Scientist: The target is DUF3244 domain-containing protein.
Target sequence: MKEVSLPAAIVHLSVVLPRFSEVGSYNVNVSKDKTGSQIIATGAGNAVERDGGKVSVNVMLDLRAAKPGAYFLATVRGTDNGTYYYPLKIN
Starting nanobody, numbered sequentially: EVQLVESGGGLVQAGGSLGLSCSASGLTISEYDMGWYRQAPGKQREFVARIDWIDSTDYADTVKGRFTISRDNAKNTVYLQMNSLKPEDTAVYYCSSDYFGEEDYWGQGTLVTVSS

Colleague: All the structures and binding outcomes here are computational predictions, and none comes from an assay.

Scientist: True or false: p.Asp98Tyr with p.Asp104Lys, in the binder's CDR3, strengthens binding.

Colleague: False; predicted binding gets much weaker. Both aspartates originally meet target Arg19, Asp104 through a salt bridge. The mutant has no reliable pose, but removing two negative charges and adding a positive one beside an arginine plausibly causes repulsion.

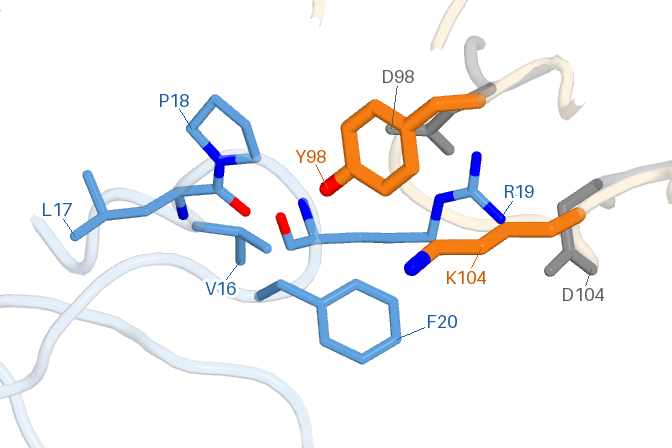
p.Asp98Tyr and p.Asp104Lys overlaid on the earlier pose near target Pro18 and Arg19, with old side chains gray, new ones orange and target residues blue. Throughout, dashed lines are the polar contacts of just the one model drawn; only those that persist from model to model count as bonds in the text.

Scientist: If you tried p.Ser96Pro with p.Phe100Met in CDR3, what would you anticipate?

Colleague: A predicted decline. Binder Ser96 hydrogen-bonds to target Arg19, and Phe100 lies against target Lys2, Tyr86 and Pro87. Proline lacks the hydroxyl and methionine the ring, though the new pose is too uncertain to show which matters.

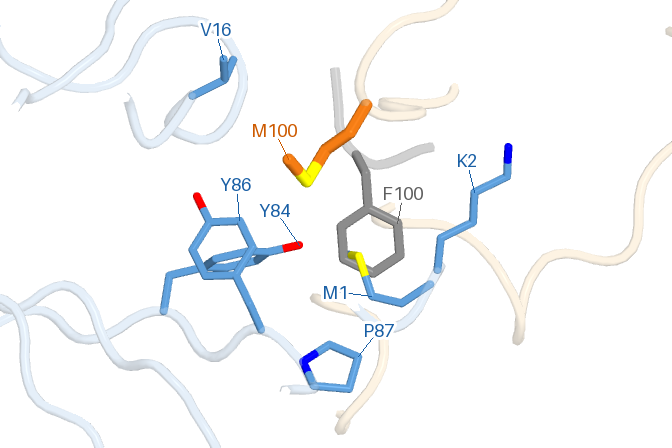
p.Phe100Met with target Lys2, Tyr86 and Pro87.

Scientist: Does p.Asp98Lys with p.Glu102Ile improve binding, or is it a liability?

Colleague: It's a major predicted liability. In the starting CDR3, Asp98 touches target Arg19 and Glu102 touches target Met1. No dependable pose emerges, but again the loop turns more positive near an arginine, which may be the trouble.

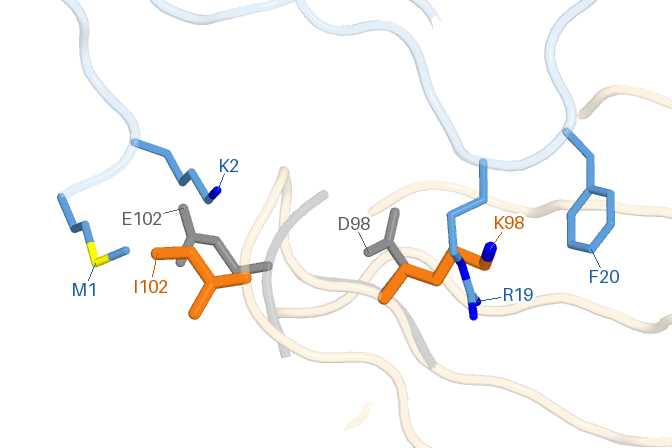
p.Asp98Lys and p.Glu102Ile overlaid on the earlier pose near target Met1, Lys2 and Arg19.

Scientist: Assume p.Ser96Pro and p.Gly101Ser were introduced. Is binding predicted to drop?

Colleague: Yes, sharply. Binder Ser96 gives up its hydrogen-bonding hydroxyl beside target Arg19, while Gly101 only grazes target Lys54 to begin with. Adding proline and removing glycine both restrict the backbone, so CDR3 may be distorted; the mutant can't be placed reliably.

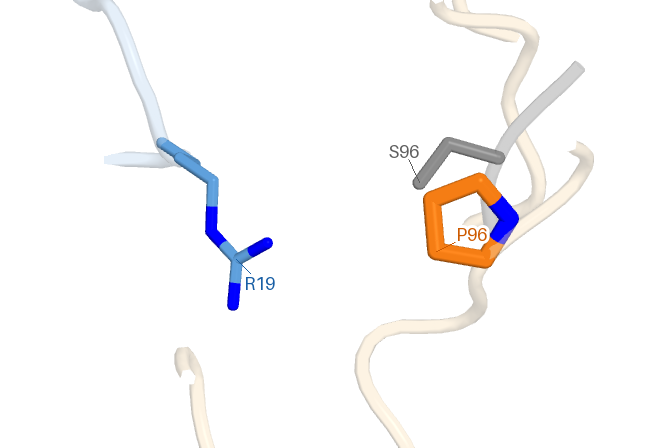
p.Ser96Pro beside target Arg19.

Scientist: True or false: p.Asp58Gly in CDR2 with p.Ser97Ala in CDR3 strengthens binding.

Colleague: False; predicted binding is far weaker, with no trustworthy pose. Glycine can't reproduce binder Asp58's salt bridge to target Arg77. Ser97 bonds to target Arg19 through its backbone, which alanine retains, so I suspect the lost bridge more.

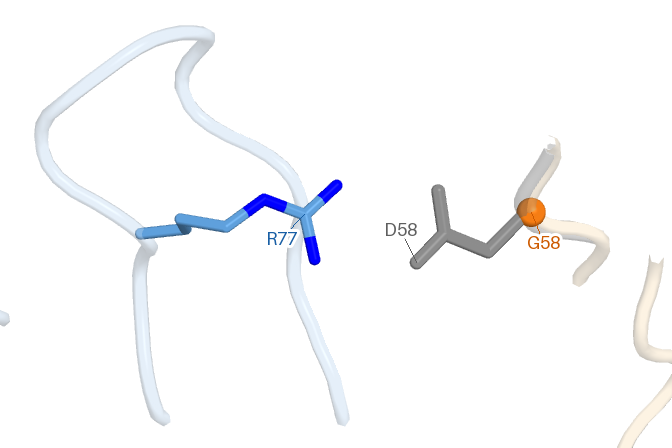
p.Asp58Gly overlaid on the earlier pose beside target Arg77.

Scientist: What would you expect from p.Asp33Leu in CDR1 with p.Asp52Gln in CDR2?

Colleague: A large predicted improvement. Both aspartates sit against target Tyr84. Leu33 gives up a hydrogen bond to it but packs against both that ring and target Pro18. The longer Gln52 keeps its ring contact and hydrogen-bonds to the backbone of target Thr83 and Tyr85. Binder Arg50 and Asp58 also gain hydrogen bonds to Tyr84, although binder Phe47 leaves target Phe20. This largely nonpolar patch seems to prefer uncharged partners. The pair is carried forward as the best design so far.

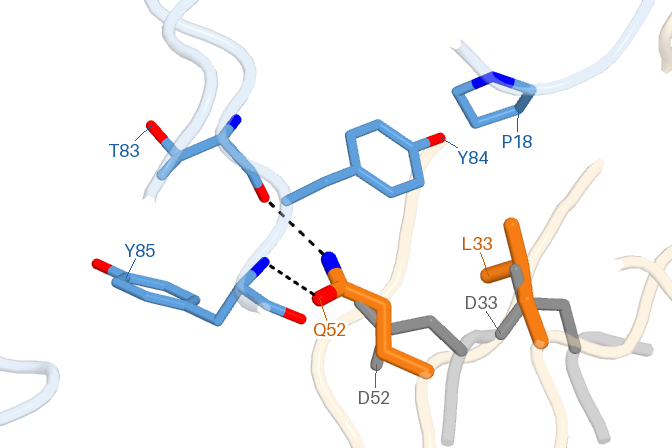
p.Asp33Leu and p.Asp52Gln with target Pro18, Thr83, Tyr84 and Tyr85.

Scientist: Does p.Leu33Tyr with CDR2's p.Ile54Thr help or hurt?

Colleague: It's predicted to hurt badly. Binder Tyr33 still meets target Pro18 and Tyr84 and adds a hydrogen bond to the Tyr85 backbone. Thr54, like isoleucine, touches target Lys34 and Tyr85. The contacts don't explain the loss; tyrosine's bulk or threonine's smaller nonpolar surface might.

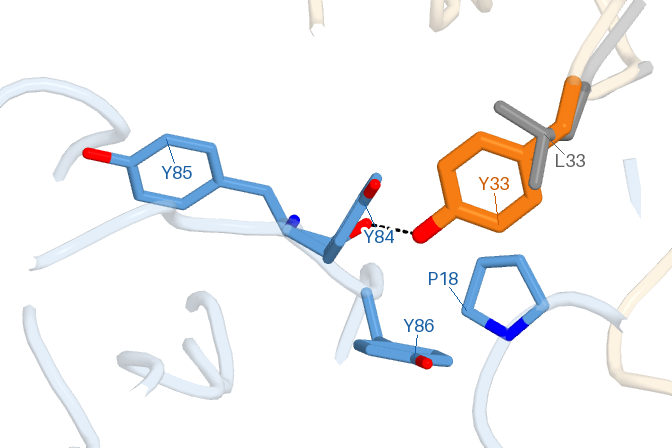
p.Leu33Tyr with target Pro18, Tyr84 and Tyr85.

Scientist: Assume p.Leu33Asn and CDR3's p.Glu103Gly were introduced. Is binding predicted to drop?

Colleague: Yes, steeply. Binder Asn33 doesn't sustain leucine's contacts with target Pro18 and Tyr84, and binder Asp58 stops packing against Tyr84. Position 103 has no stable target contact either way, so lost nonpolar packing is the likelier cause, though glycine could loosen the loop.

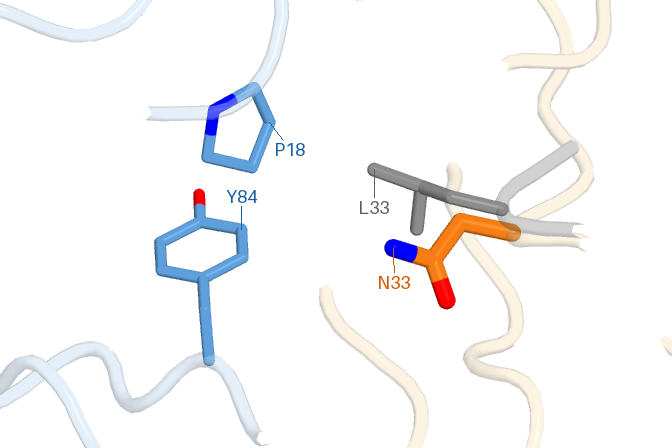
p.Leu33Asn with target Pro18 and Tyr84.

Scientist: True or false: p.Ile54Leu with p.Ser96Gly strengthens binding.

Colleague: False; predicted binding gets weaker. Binder Leu54 keeps target Lys34 but loses Tyr85, suggesting that isoleucine's branching fits better. Ser96 no longer holds the target steadily in the best design so far, nor does Gly96, so any effect there is probably indirect.

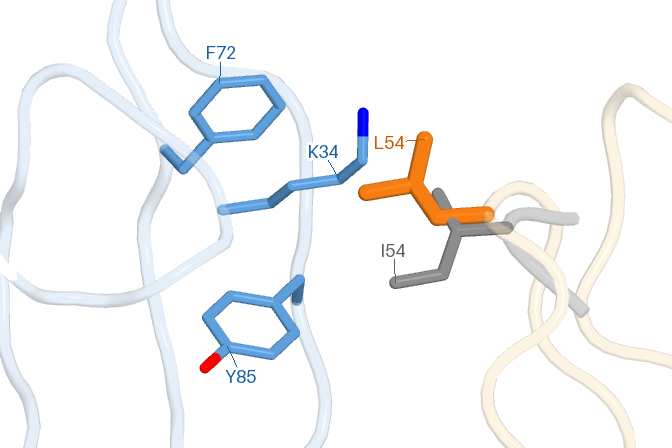
p.Ile54Leu with target Lys34 and Tyr85.

Scientist: If you tried p.Tyr99Glu with p.Phe100Gln in CDR3, what would you anticipate?

Colleague: A predicted improvement. Binder Tyr99 packs against target Met1 and Lys2 and bonds to the Lys2 backbone, whereas Glu99 only brushes Lys2. Gln100 keeps phenylalanine's contact with target Tyr86, and binder Glu31 gains a backbone-to-backbone hydrogen bond with Met1. The contacts don't fully explain the gain, but negative charge may suit the target's positive N-terminal end. Both substitutions join the best design so far.

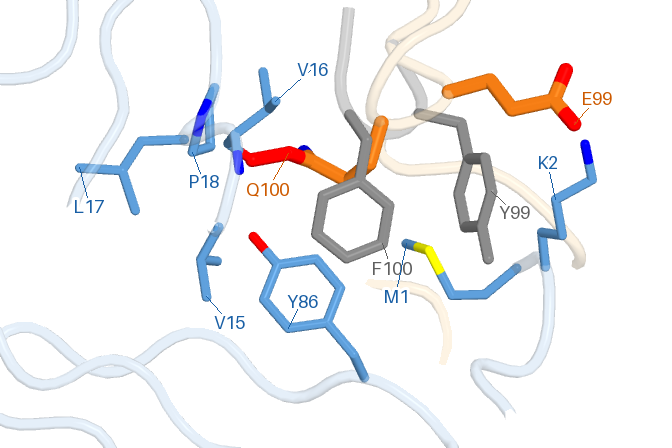
p.Tyr99Glu and p.Phe100Gln with target Met1, Lys2 and Tyr86.

Scientist: Does p.Asp98Tyr with p.Glu99Val improve binding, or is it a liability?

Colleague: Neither; it's predicted to be about neutral, so it isn't kept. Binder Tyr98 trades aspartate's hydrogen bond to the target Arg19 backbone for one to Val16, and packs against target Val16, Leu17, Pro18 and Tyr86. Val99 meets target Met1 and Lys2, while Gln100 loses Tyr86. Gains and losses may cancel. Tyrosine can evidently be accommodated here, which casts suspicion on Lys104 in the first mutant, though the background differs.

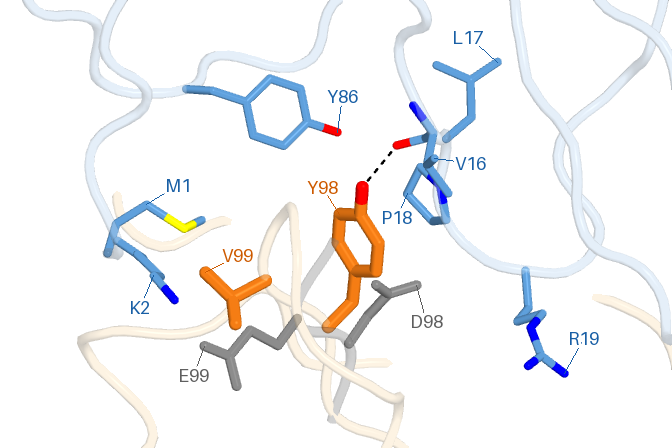
p.Asp98Tyr and p.Glu99Val with target Met1, Lys2, Val16, Pro18, Arg19 and Tyr86.

Scientist: Assume p.Leu33Asp and p.Asp58Ser were introduced. Is binding predicted to drop?

Colleague: Yes, greatly, and the pose becomes uncertain. Binder position 33 regains a charge where leucine covers target Pro18 and Tyr84. Serine lacks the charge for Asp58's bridge to target Arg77 and may be too short to reach Tyr84. Either could be costly.

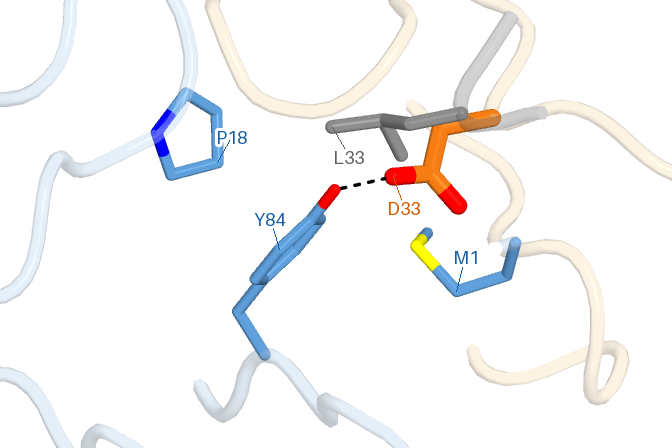
p.Leu33Asp with target Met1, Pro18 and Tyr84.

Scientist: True or false: p.Trp53Phe with p.Asp58Phe, both in CDR2, strengthens binding.

Colleague: False; predicted binding is much weaker. Binder Trp53 spans target Met1, Phe72, Tyr85, Tyr86 and Pro87 and hydrogen-bonds to the Tyr85 backbone. Phenylalanine is smaller and has no ring NH, and at 58 it can't form a salt bridge to target Arg77. With no credible pose, those explanations remain inferences.

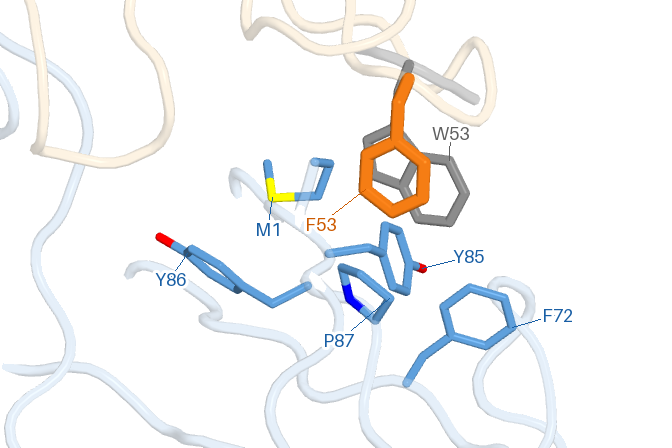
p.Trp53Phe with target Met1, Phe72, Tyr85, Tyr86 and Pro87.

Scientist: What would you anticipate from CDR1's p.Tyr32Arg with p.Asp58Gly?

Colleague: A large predicted decline, again without a dependable pose. Binder Tyr32 only skims target Met1, whereas Asp58 holds both target Arg77 and Tyr84. Every replacement of Asp58 has fared poorly, which implicates its carboxylate, although each came with another substitution.

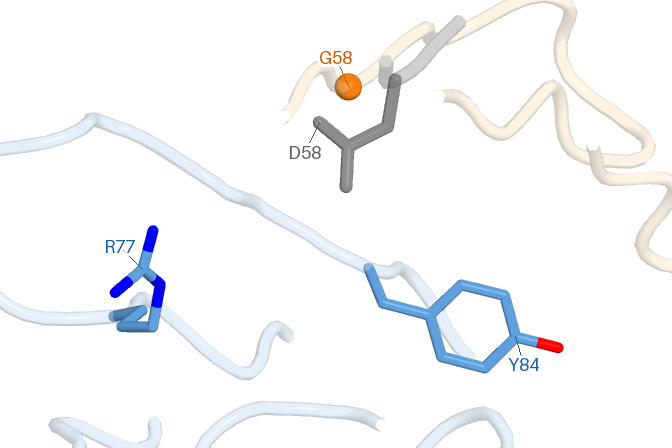
p.Asp58Gly with target Arg77 and Tyr84.

Scientist: Does p.Tyr32Arg with p.Asp98Glu improve binding, or is it a liability?

Colleague: It improves predicted binding. Binder Arg32 still only skims target Met1. Glu98 keeps the charge and the hydrogen bond to the target Arg19 backbone and, one carbon longer, also rests against Pro18. Binder Glu99 now packs against target Met1 and Lys2 and bonds to the Lys2 backbone, though Asp104 loses some packing against Arg19. CDR3 may be better seated, but neither substitution is tested alone. Both enter the best design so far.

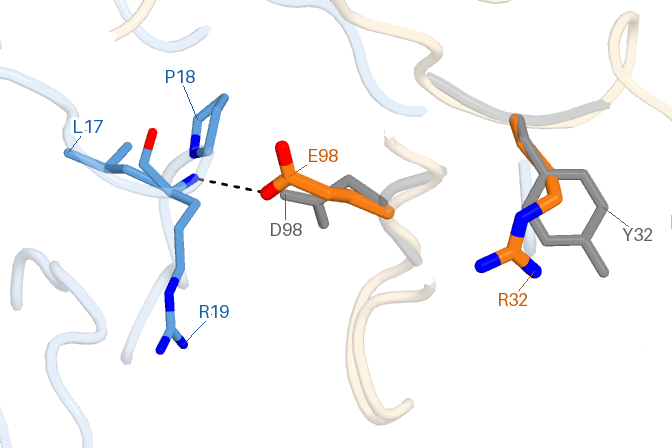
p.Asp98Glu and p.Tyr32Arg, with target Leu17, Pro18 and Arg19.

Scientist: Assume p.Arg32Asp and p.Gln100Ile were introduced. Is binding predicted to drop?

Colleague: Yes, it's predicted to drop. Binder Gln100 by now packs against target Val16 and Tyr86 and hydrogen-bonds to the Val16 backbone. Isoleucine, lacking the amide, keeps only Tyr86. Position 32 stays marginal beside target Met1, so losing Val16 seems the simpler explanation, though the charge reversal could contribute.

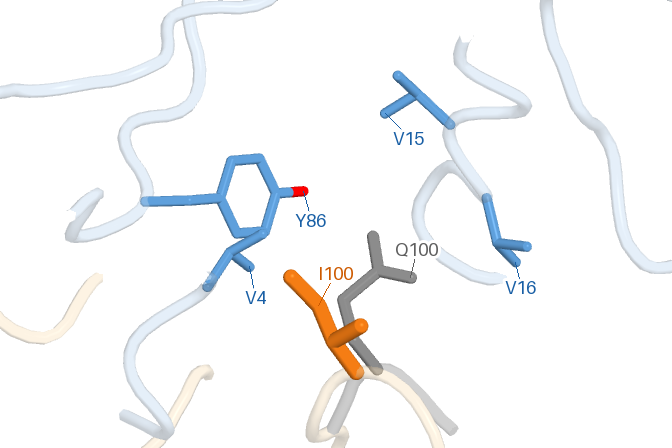
p.Gln100Ile with target Val16 and Tyr86.

Scientist: True or false: p.Leu33Asn with p.Glu98Gln strengthens binding.

Colleague: False; predicted binding falls a long way. Binder Asn33 touches target Met1 and hydrogen-bonds to Tyr84, and Gln98 keeps the bond to the target Arg19 backbone, but both leave Pro18. Binder Arg50 loses its hydrogen bonds to Arg19 and Tyr84, and Gln52 its bond to target Thr83. New CDR2 contacts with target Gly82 and Tyr85 apparently don't compensate for that disrupted network.

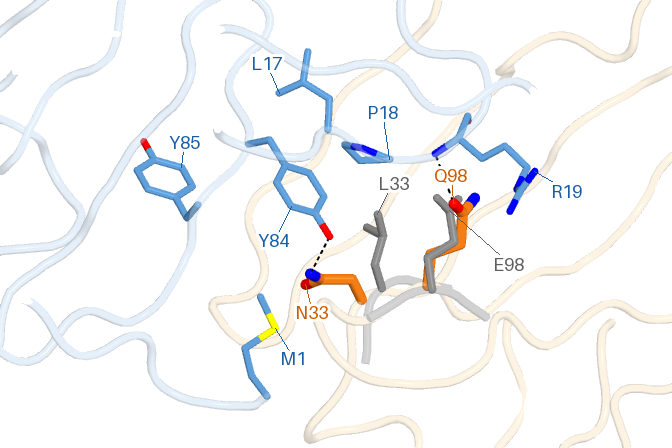
p.Leu33Asn and p.Glu98Gln with target Met1, Pro18, Arg19 and Tyr84.

Scientist: If you tried p.Trp53Tyr with p.Gln100Met, what would you expect?

Colleague: A predicted decline. Binder Tyr53 keeps target Met1 and Pro87 but loses Phe72, Tyr86 and Tyr85, including the backbone hydrogen bond. Met100 keeps target Tyr86 but loses Val16. Both positions seem to need a well-placed hydrogen-bonding group as well as the right shape.

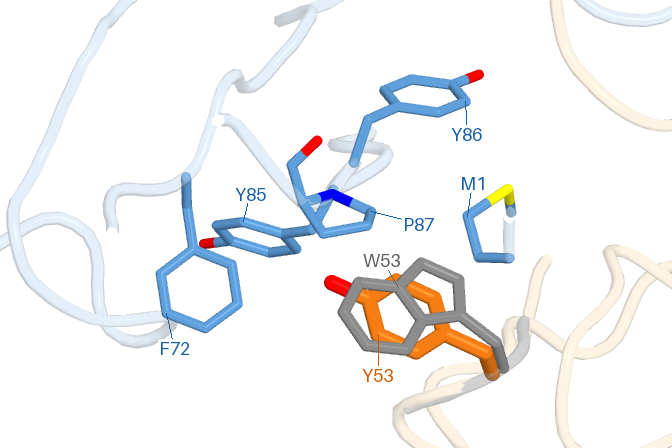
p.Trp53Tyr with target Met1, Phe72, Tyr85, Tyr86 and Pro87.

Scientist: Does CDR2's p.Arg50Val with p.Gln100Tyr help or hurt?

Colleague: It's predicted to hurt. Binder Arg50 lies against target Pro18 and Tyr84 and hydrogen-bonds to Tyr84 and the Arg19 backbone; the short valine hardly reaches the patch. Tyr100 touches target Val16 but loses the hydrogen bond and Tyr86. Binder Leu33 also leaves Tyr84. A new salt bridge from binder Lys64 to target Asp80 apparently can't offset all that.

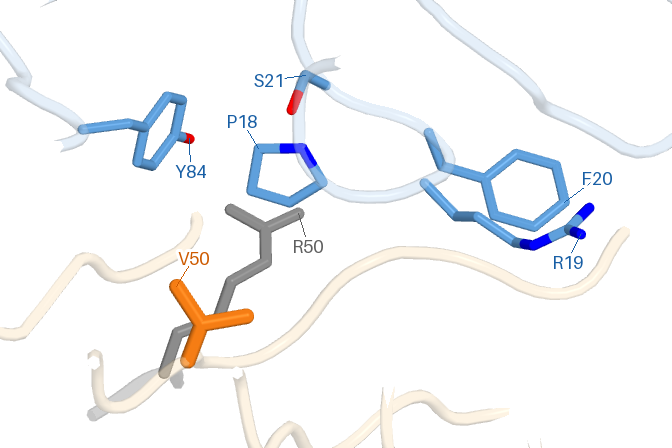
p.Arg50Val with target Pro18, Arg19 and Tyr84.

Scientist: Which design is best overall?

Colleague: The one carrying p.Tyr32Arg, p.Asp33Leu, p.Asp52Gln, p.Asp98Glu, p.Tyr99Glu and p.Phe100Gln. It has a confidently modelled interface and is predicted to bind far better than the starting nanobody.
Its sequence: EVQLVESGGGLVQAGGSLGLSCSASGLTISERLMGWYRQAPGKQREFVARIQWIDSTDYADTVKGRFTISRDNAKNTVYLQMNSLKPEDTAVYYCSSEEQGEEDYWGQGTLVTVSS

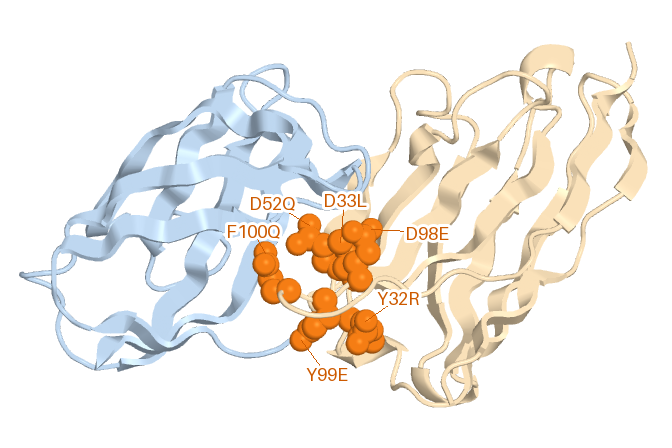
The whole final complex, with the target pale blue, the binder pale orange and side chains that differ from the start as orange spheres.

Scientist: So what does this target want from a binder?

Colleague: The predictions favor covering target Pro18 and Tyr84 with a medium-sized nonpolar side chain, Leu33, beside the long, hydrogen-bonding Arg50. They favor tryptophan's broad ring at binder position 53, across target Phe72 and Tyr85 to Pro87, with Ile54 against Lys34 and Tyr85. Binder framework residues Tyr37 and Arg45 cover target Phe20.

Exposed target backbone suits long polar side chains: binder Gln52 for Thr83 and Tyr85, Gln100 for Val16, Glu98 for Arg19 and Glu99 for Lys2. The target's positive residues pair with acids: binder Asp58 with Arg77, Asp104 with Arg19 and Glu102 with Lys2.

The predictions disfavor lysine near target Arg19 and, in the binder, removing the carboxylate at 58, small polar or bulky residues at 33, smaller side chains at 50 or 53, and proline at 96. Since the substitutions all come in pairs, each single-position preference is an inference.